# Mutations at the interface of a nanobody and a Bacteroides DUF2019 protein

The target was a DUF2019 domain-containing protein from Bacteroides, possibly a single domain of it: METLEKIKVDFEKFAIEQSCAFAEGEGKKTNRFHKKIQLLHKQAKELDCINVFESFLDNKNENVMLWASIFCLEISPKLAWKNLVNLSHSSEPIISLSAKATLDSLRKGR

The starting binder was a 125-residue nanobody: QVQLVESGGGSVQAGGSLRLSCAASGTGGFIFQVGWFRQAPGKEREGVAALITLFGIKYYADSVKGRFTVSLDNAKNTVYLQMNSLKPEDTALYYCAARQDVSSTGLLSSDYDYWGQGTQVTVSA

A model of the two together, with the target as the first chain:
Amino acid sequence: METLEKIKVDFEKFAIEQSCAFAEGEGKKTNRFHKKIQLLHKQAKELDCINVFESFLDNKNENVMLWASIFCLEISPKLAWKNLVNLSHSSEPIISLSAKATLDSLRKGR
Amino acid sequence: QVQLVESGGGSVQAGGSLRLSCAASGTGGFIFQVGWFRQAPGKEREGVAALITLFGIKYYADSVKGRFTVSLDNAKNTVYLQMNSLKPEDTALYYCAARQDVSSTGLLSSDYDYWGQGTQVTVSA
Repeated sequence: METLEKIKVDFEKFAIEQSCAFAEGEGKKTNRFHKKIQLLHKQAKELDCINVFESFLDNKNENVMLWASIFCLEISPKLAWKNLVNLSHSSEPIISLSAKATLDSLRKGR
Repeated sequence: QVQLVESGGGSVQAGGSLRLSCAASGTGGFIFQVGWFRQAPGKEREGVAALITLFGIKYYADSVKGRFTVSLDNAKNTVYLQMNSLKPEDTALYYCAARQDVSSTGLLSSDYDYWGQGTQVTVSA
């Protein structure tokens, strides 16, 4: 319980901080948060609790929502897919292009 | 500027495996996308796999899907191409490429700004 709650708190924090670092042009910091977010995913997978990320599928921050949608593709495929379609129309190129690339990889298995 | 150095090429029999590495260095700007390309003698350069670094999104050419895997090691600033179940038609000079601008994604050469020197992969029957 404490571990799962820390995963959720850290995930949202790191995803928000990653988007801020990207917007400021801080590439090294952006990559560090990428690694931290991936580590949380690995921890959740090892604990068989990927579902902790489902609570972020309706998050208002597009970077948080995009990460959550990617992580939840297997366990919430319909909602994750809907989110990726919506995000592919984002005015933020990093969000829209990343969502489009994700959808493209799923359609063809590419 | 970004500098890319490929390694891990070599000769292998059909059905074998190789892992290519692409080490990125230079001025340290953000790299949005890393791609792997290949060119066999007498053929056009073709995209093989790509990785969007921010989210770890991966995509592959149909000819290698299920056999090749692209991955990122943030600690080493290195992108890998794991090539399994190799076939003679995979014989080519393999290039790593990178794009910094968030302007396009894909497996076309025009989607990339920086290129490595290439590493040879030879697959014998």

The site was mostly helical. The nanobody's CDR2 loop lay against target Gln18, His34, a largely hydrophobic patch around Leu66, Trp67 and Ile70, and the helix bearing Ile94, Leu97, Ser98 and Ala101. CDR1 and CDR3 also reached that helix and target Phe22.

All structures and outcomes here are predictions from modelling, and none was checked by experiment. Numbering is sequential along each chain, without an antibody scheme. Mutated residues belong to the nanobody and their contact partners to the target. Each design was compared with its parent, the best design up to that point.

1. T53S+G56D+I57M altered CDR2, where Thr53 made a backbone hydrogen bond to target His34, Gly56 grazed the same histidine, and Ile57 rested on Ile70, Ser98, Ala101 and Thr102. The combination was predicted to impair binding severely. No reliable pose emerged, and the loss could not be assigned to one mutation.

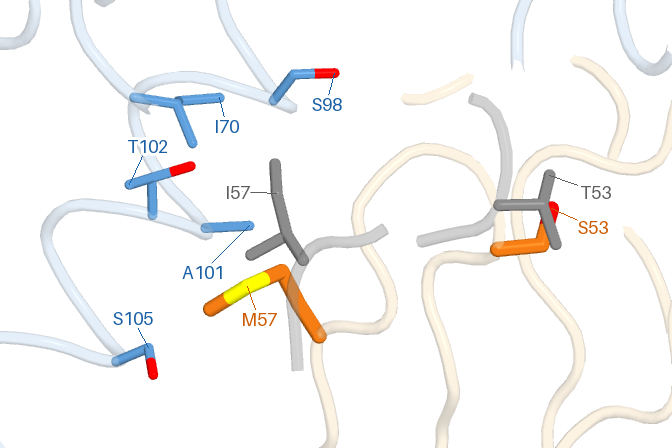
I57M and T53S near target Ile70, Ser98 and Ala101, with old side chains gray, new ones orange and target residues blue. These views use one predicted model apiece and draw its polar contacts as dashes; the text goes by what most predictions agree on, which may be fewer bonds.

2. F55S replaced a ring that contacted target Asn63, Leu66, Trp67, Ile70 and Ser98. This was expected to hurt greatly, and the nanobody could no longer be placed with confidence. Serine was probably too small and polar to cover the patch.

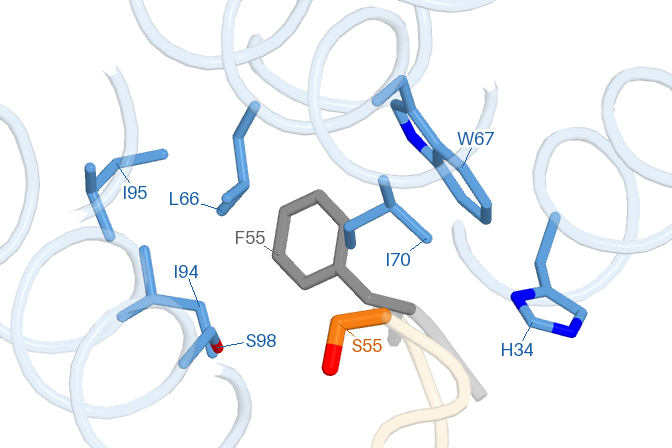
F55S laid onto the parent's pose, with target Leu66, Trp67 and Ile70.

3. F30V+F32W+L54F changed Phe30, which touched target Phe22 and Thr30; Phe32, on Ile94 and Leu97; and Leu54, on Gln18 and Ile94. Predicted binding improved, and this design became the parent. Phe54 kept the backbone hydrogen bonds to Gln18 and His34 while also reaching Phe22, Thr30 and Asn63. Val30 added Gly27, Trp32 added Ser98, and nanobody Thr105 met Ala101. Fuller packing at position 54 was a plausible cause, though no mutation was isolated.

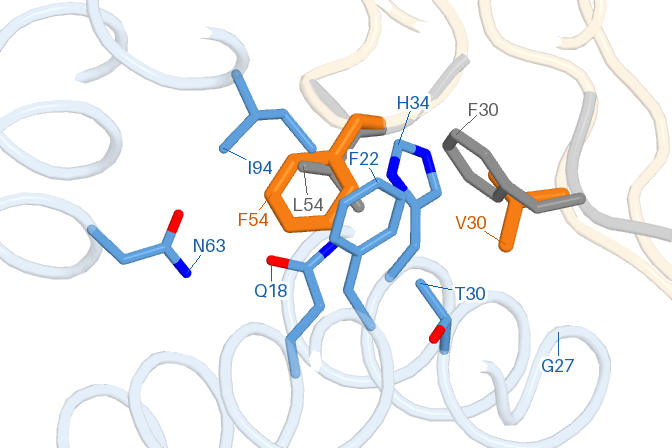
L54F and F30V with target Gln18, Phe22, Thr30 and Asn63.

4. K58A shortened a CDR2 lysine that only brushed target Ser105. The mutation was expected to help and was carried forward. Ala58 made no lasting contact. Nanobody Val30 traded target Thr30 for Gly25, and nanobody Thr105 left Ala101, but these shifts did not explain the gain.

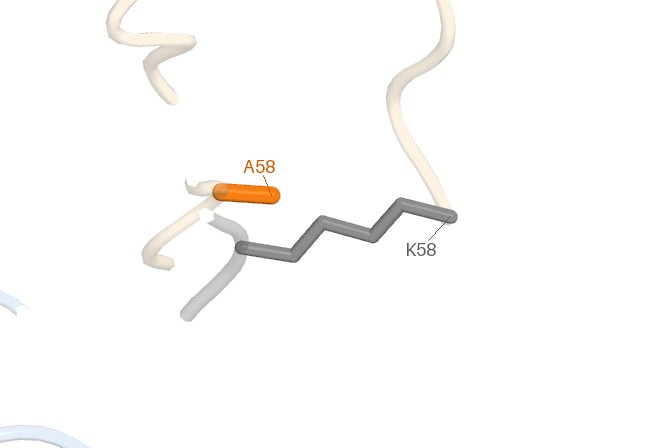
K58A, with no target residue near enough to be drawn.

5. I57V trimmed a side chain lying on target Ile70, Ser98 and Ala101. It was predicted to impair binding, so the parent stood. Val57 touched only Ala101 and Thr102. The lost packing apparently outweighed gains elsewhere, including a salt bridge from nanobody Asp62 to target Lys108.

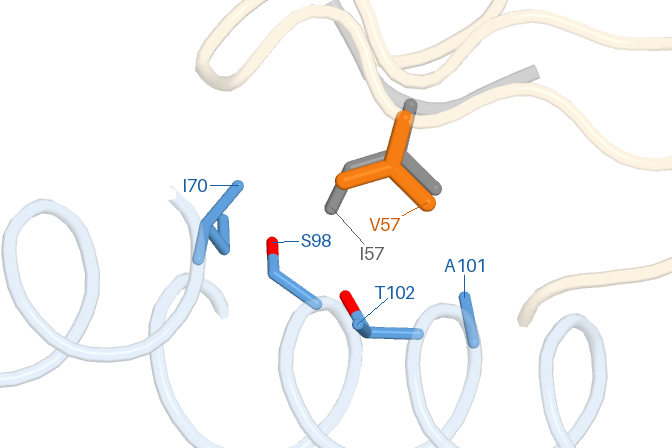
I57V with target Ile70, Ser98, Ala101 and Thr102.

6. W32P+T105L replaced Trp32 in CDR1, which lay on target Ile94 and Leu97, and Thr105 in CDR3, which skimmed Leu97. The pair was expected to hurt and was dropped. Pro32 touched Phe22, and Leu105 reached Leu97, Lys100 and Ala101. However, nanobody Thr53 lost its bond to His34, and Phe55 exchanged Ile70 for Ile95, suggesting that CDR2 had been unsettled.

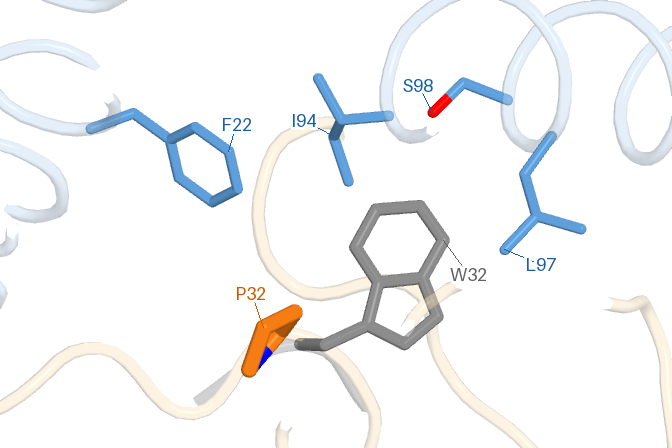
W32P with target Phe22, Ile94 and Leu97.

7. V30Y enlarged a CDR1 residue that touched target Phe22, Gly25 and Gly27. Binding was predicted to improve, making this the new parent. Tyr30 kept Phe22 and Gly27 and contacted Thr30 in place of Gly25. A broad ring probably covered this surface better than a short, branched side chain.

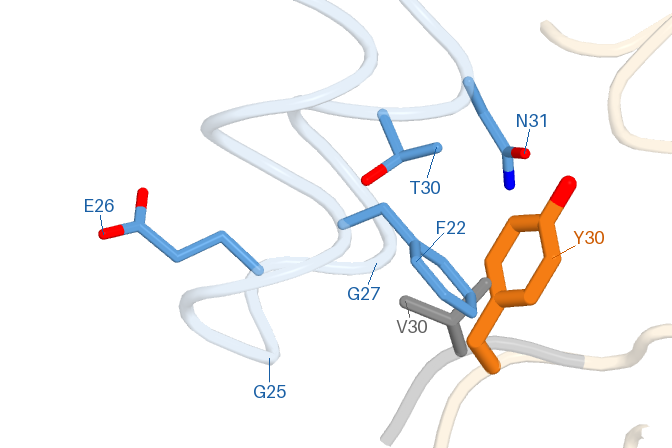
V30Y with target Phe22, Gly25, Gly27 and Thr30.

8. W32K+F55Y+I57V changed Trp32, on target Ile94 and Leu97; Phe55, in the Leu66 patch; and Ile57, on Ile70 and Ser98. Together they were expected to help, and all three were kept. Tyr55 retained the ring's contacts, added Ile94 and hydrogen-bonded to Asn63. Lys32 switched to Phe22, and Val57 held only Ser98. Elsewhere, nanobody Ile52 gained Leu97 and Ser98, and Tyr30 gained Asn31, while CDR3 lost some packing. Since I57V alone had been unfavorable, the benefit presumably came from the other mutations or from the combination.

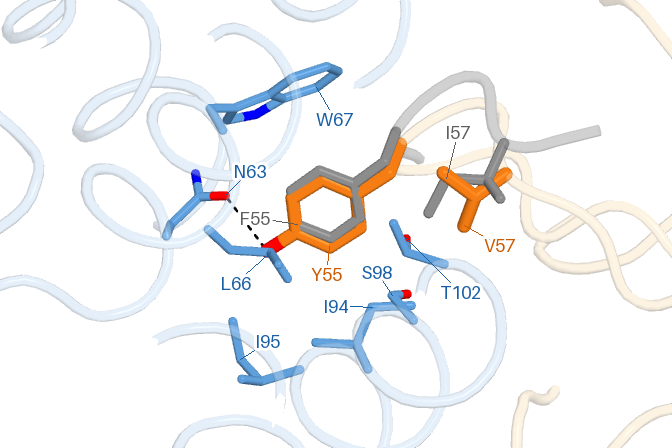
F55Y and I57V with target Asn63, Leu66, Trp67 and Ser98.

9. I52W+Y55F+V57Y replaced Ile52, on target Leu97 and Ser98; Tyr55, bonded to Asn63; and Val57, on Ser98. Predicted binding was badly impaired, with no dependable pose. Two large rings may have crowded the helix around Ser98.

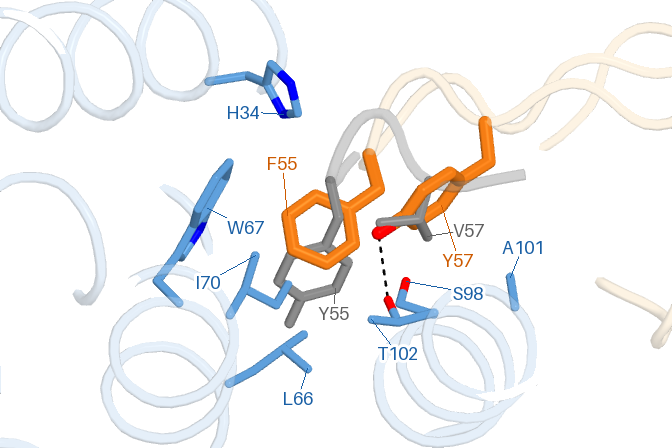
Y55F and V57Y with target Trp67, Ile70, Ser98 and Ala101.

10. Y30R+I52T+Y55R changed Tyr30, on target Phe22, Gly27, Thr30 and Asn31, along with Ile52 on Leu97 and Ser98 and Tyr55 in the Leu66 patch. This design was expected to hurt severely. It gave no convincing complex, perhaps because three packing residues became charged or polar at once.

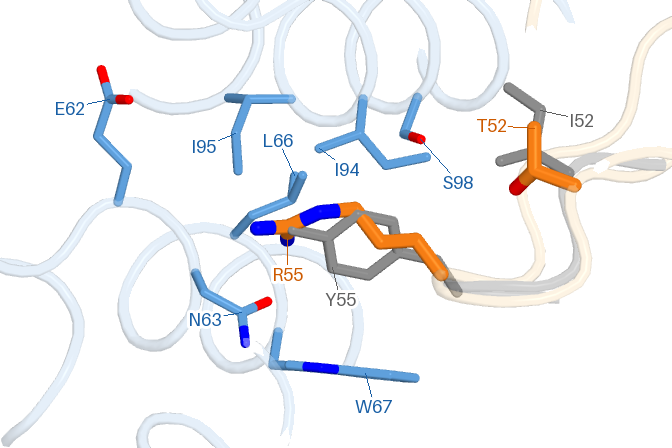
Y55R and I52T laid onto the parent's pose, with target Asn63, Leu66, Trp67 and Ser98.

11. T53G+V102A pared down Thr53, with its backbone bond to target His34, and Val102 in CDR3, which touched Ile94 and Leu97. A large impairment of binding was predicted, and the pose became uncertain. Glycine may have loosened CDR2, or alanine may have fallen short of the helix.

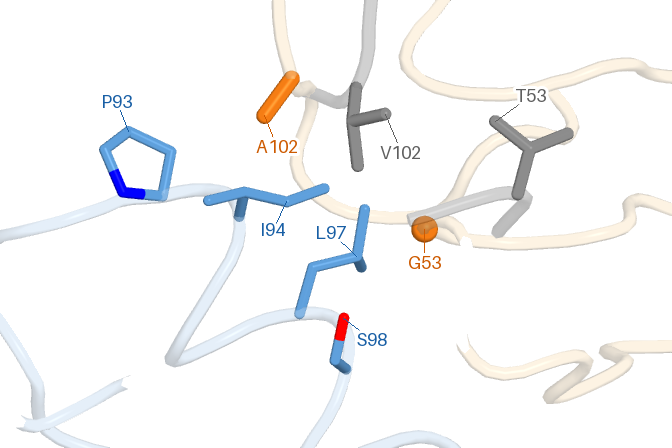
V102A and T53G with target Pro93, Ile94 and Leu97.

12. Y55R alone replaced the tyrosine that bonded to target Asn63 and covered Leu66, Trp67 and Ile70. It was expected to hurt greatly, and no trustworthy pose was found. Arginine is large and can donate hydrogen bonds, but its charge and flexibility probably suited the hydrophobic patch poorly.

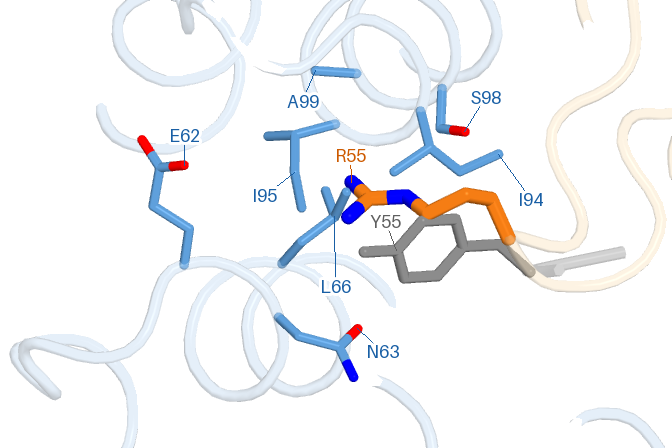
Y55R laid onto the parent's pose, with target Glu62, Asn63, Leu66 and Ile94.

13. V57S put a small polar residue where valine met target Ser98. The model predicted sharply impaired binding. Ser57 only grazed Ser98, Ala101 and Thr102. Together with design 5, this suggested that the position needed nonpolar bulk to reach the helix.

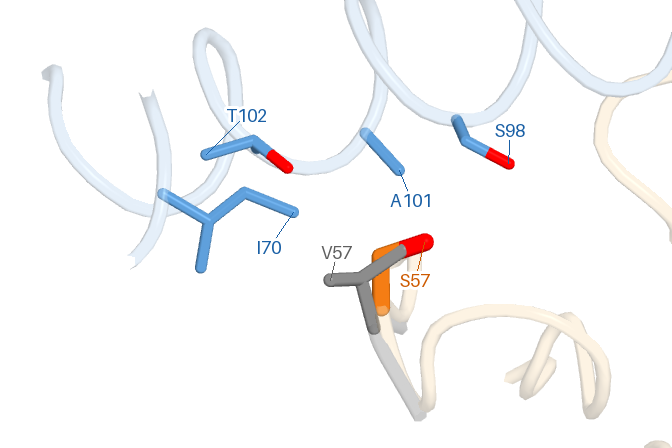
V57S with target Ser98, Ala101 and Thr102.

14. Y55F removed the hydroxyl from the tyrosine bonded to target Asn63. Predicted binding was essentially unchanged, and the parent was retained. Phe55 lost the hydrogen bond but kept the packing and added Ile95. The ring therefore seemed to matter more than the hydroxyl, which also pointed to I52W or V57Y as the trouble in design 9.

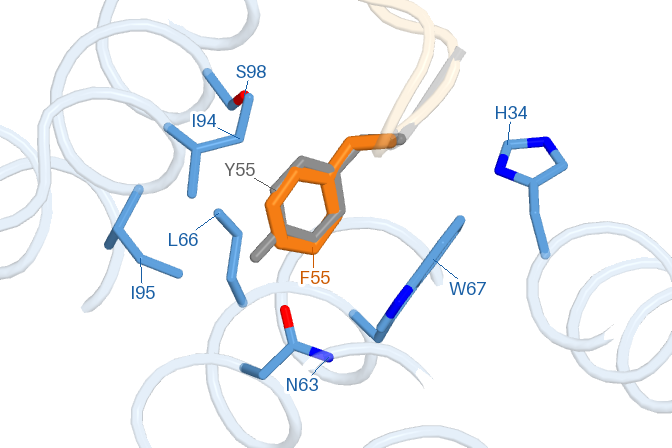
Y55F with target Asn63, Leu66, Trp67 and Ile95.

15. F54Q replaced the ring lying among target Gln18, Phe22, Thr30, Asn63 and Ile94. The mutation was expected to hurt badly. Yet Gln54 kept the backbone bonds and most neighbors, and it hydrogen-bonded to Asn63. The contacts alone did not explain the loss, although burying a polar amide may have cost more than the new bond repaid.

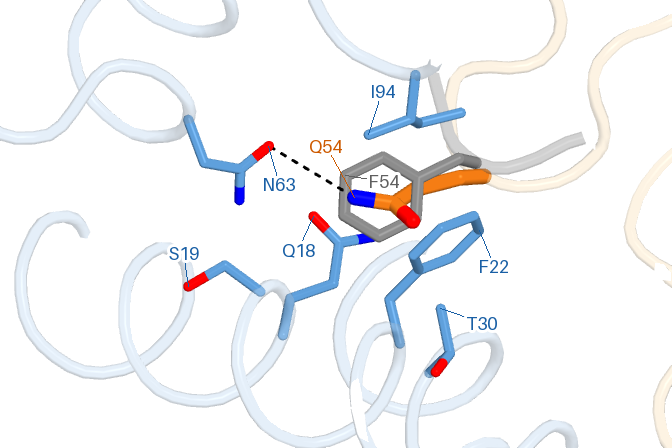
F54Q with target Gln18, Phe22, Asn63 and Ile94.

16. Y30L+I52R+Y59P changed Tyr30, beside target Phe22; Ile52, on Leu97 and Ser98; and Tyr59, which hydrogen-bonded to the Leu97 backbone and lay against Lys100 and Ala101. The set was predicted to impair binding heavily, leaving no well-defined pose. A charge against Leu97, a proline distorting CDR2 or the loss of either ring could have contributed.

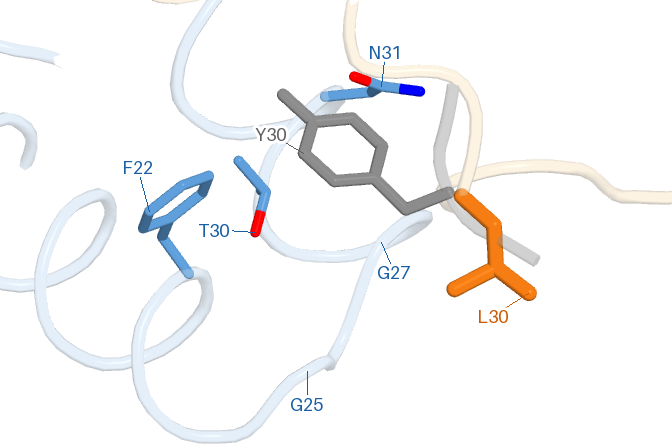
Y30L laid onto the parent's pose, with target Phe22, Gly27, Thr30 and Asn31.

17. V102L+S103N altered CDR3, where Val102 contacted target Ile94 and Leu97 and Ser103 scarcely reached Leu97. The pair was expected to help and was adopted. Both new residues kept their predecessors' partners, so the contacts gave no clear explanation. Leucine may have fitted the hydrophobic surface more closely, but it was not tried alone.

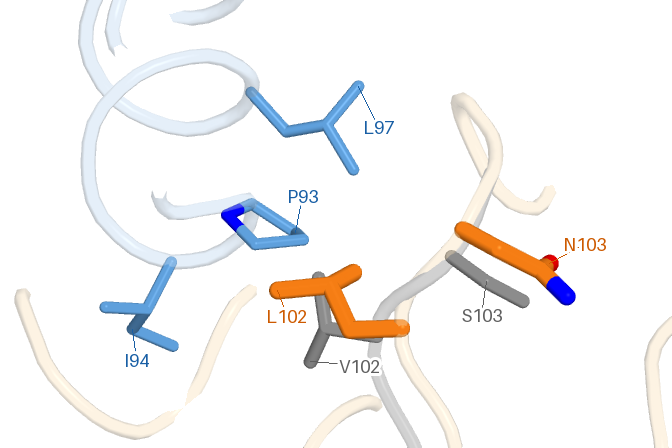
V102L and S103N with target Pro93, Ile94 and Leu97.

Design 17 was the best overall and was predicted to bind far better than the starting nanobody. It carried F30Y+F32K+L54F+F55Y+I57V+K58A+V102L+S103N.

Its sequence was: QVQLVESGGGSVQAGGSLRLSCAASGTGGYIKQVGWFRQAPGKEREGVAALITFYGVAYYADSVKGRFTVSLDNAKNTVYLQMNSLKPEDTALYYCAARQDLNSTGLLSSDYDYWGQGTQVTVSA

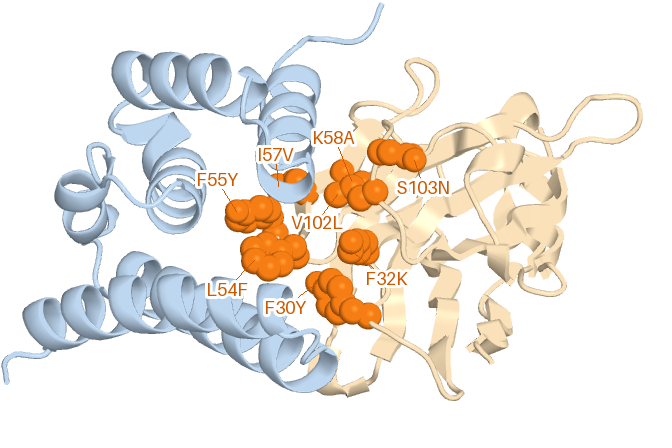
The final complex, with the target pale blue, the nanobody pale orange and side chains that differ from the start as orange spheres.

Against this target, the predictions favored a hydrophobic CDR2 built around two adjacent rings. Position 54 did best with phenylalanine, set between target Phe22 and Ile94, with backbone bonds to Gln18 and His34. Position 55 accepted tyrosine or phenylalanine against Leu66, Trp67 and Ile70. At the edge, tyrosine was preferred to valine at position 30, and alanine to lysine at 58. Medium aliphatic side chains at 52, 57 and 102, together with Tyr59, lined the target helix around Leu97, although of these only position 57 was varied alone.

The predictions disfavored glutamine at 54, serine or arginine at 55, and serine at 57. Less certainly, because they appeared only in combinations, they argued against bulky rings at 52 and 57, proline at 32 or 59, and shrinking positions 53 and 102. Preserving nonpolar packing appeared to count for more than adding a hydrogen bond or salt bridge.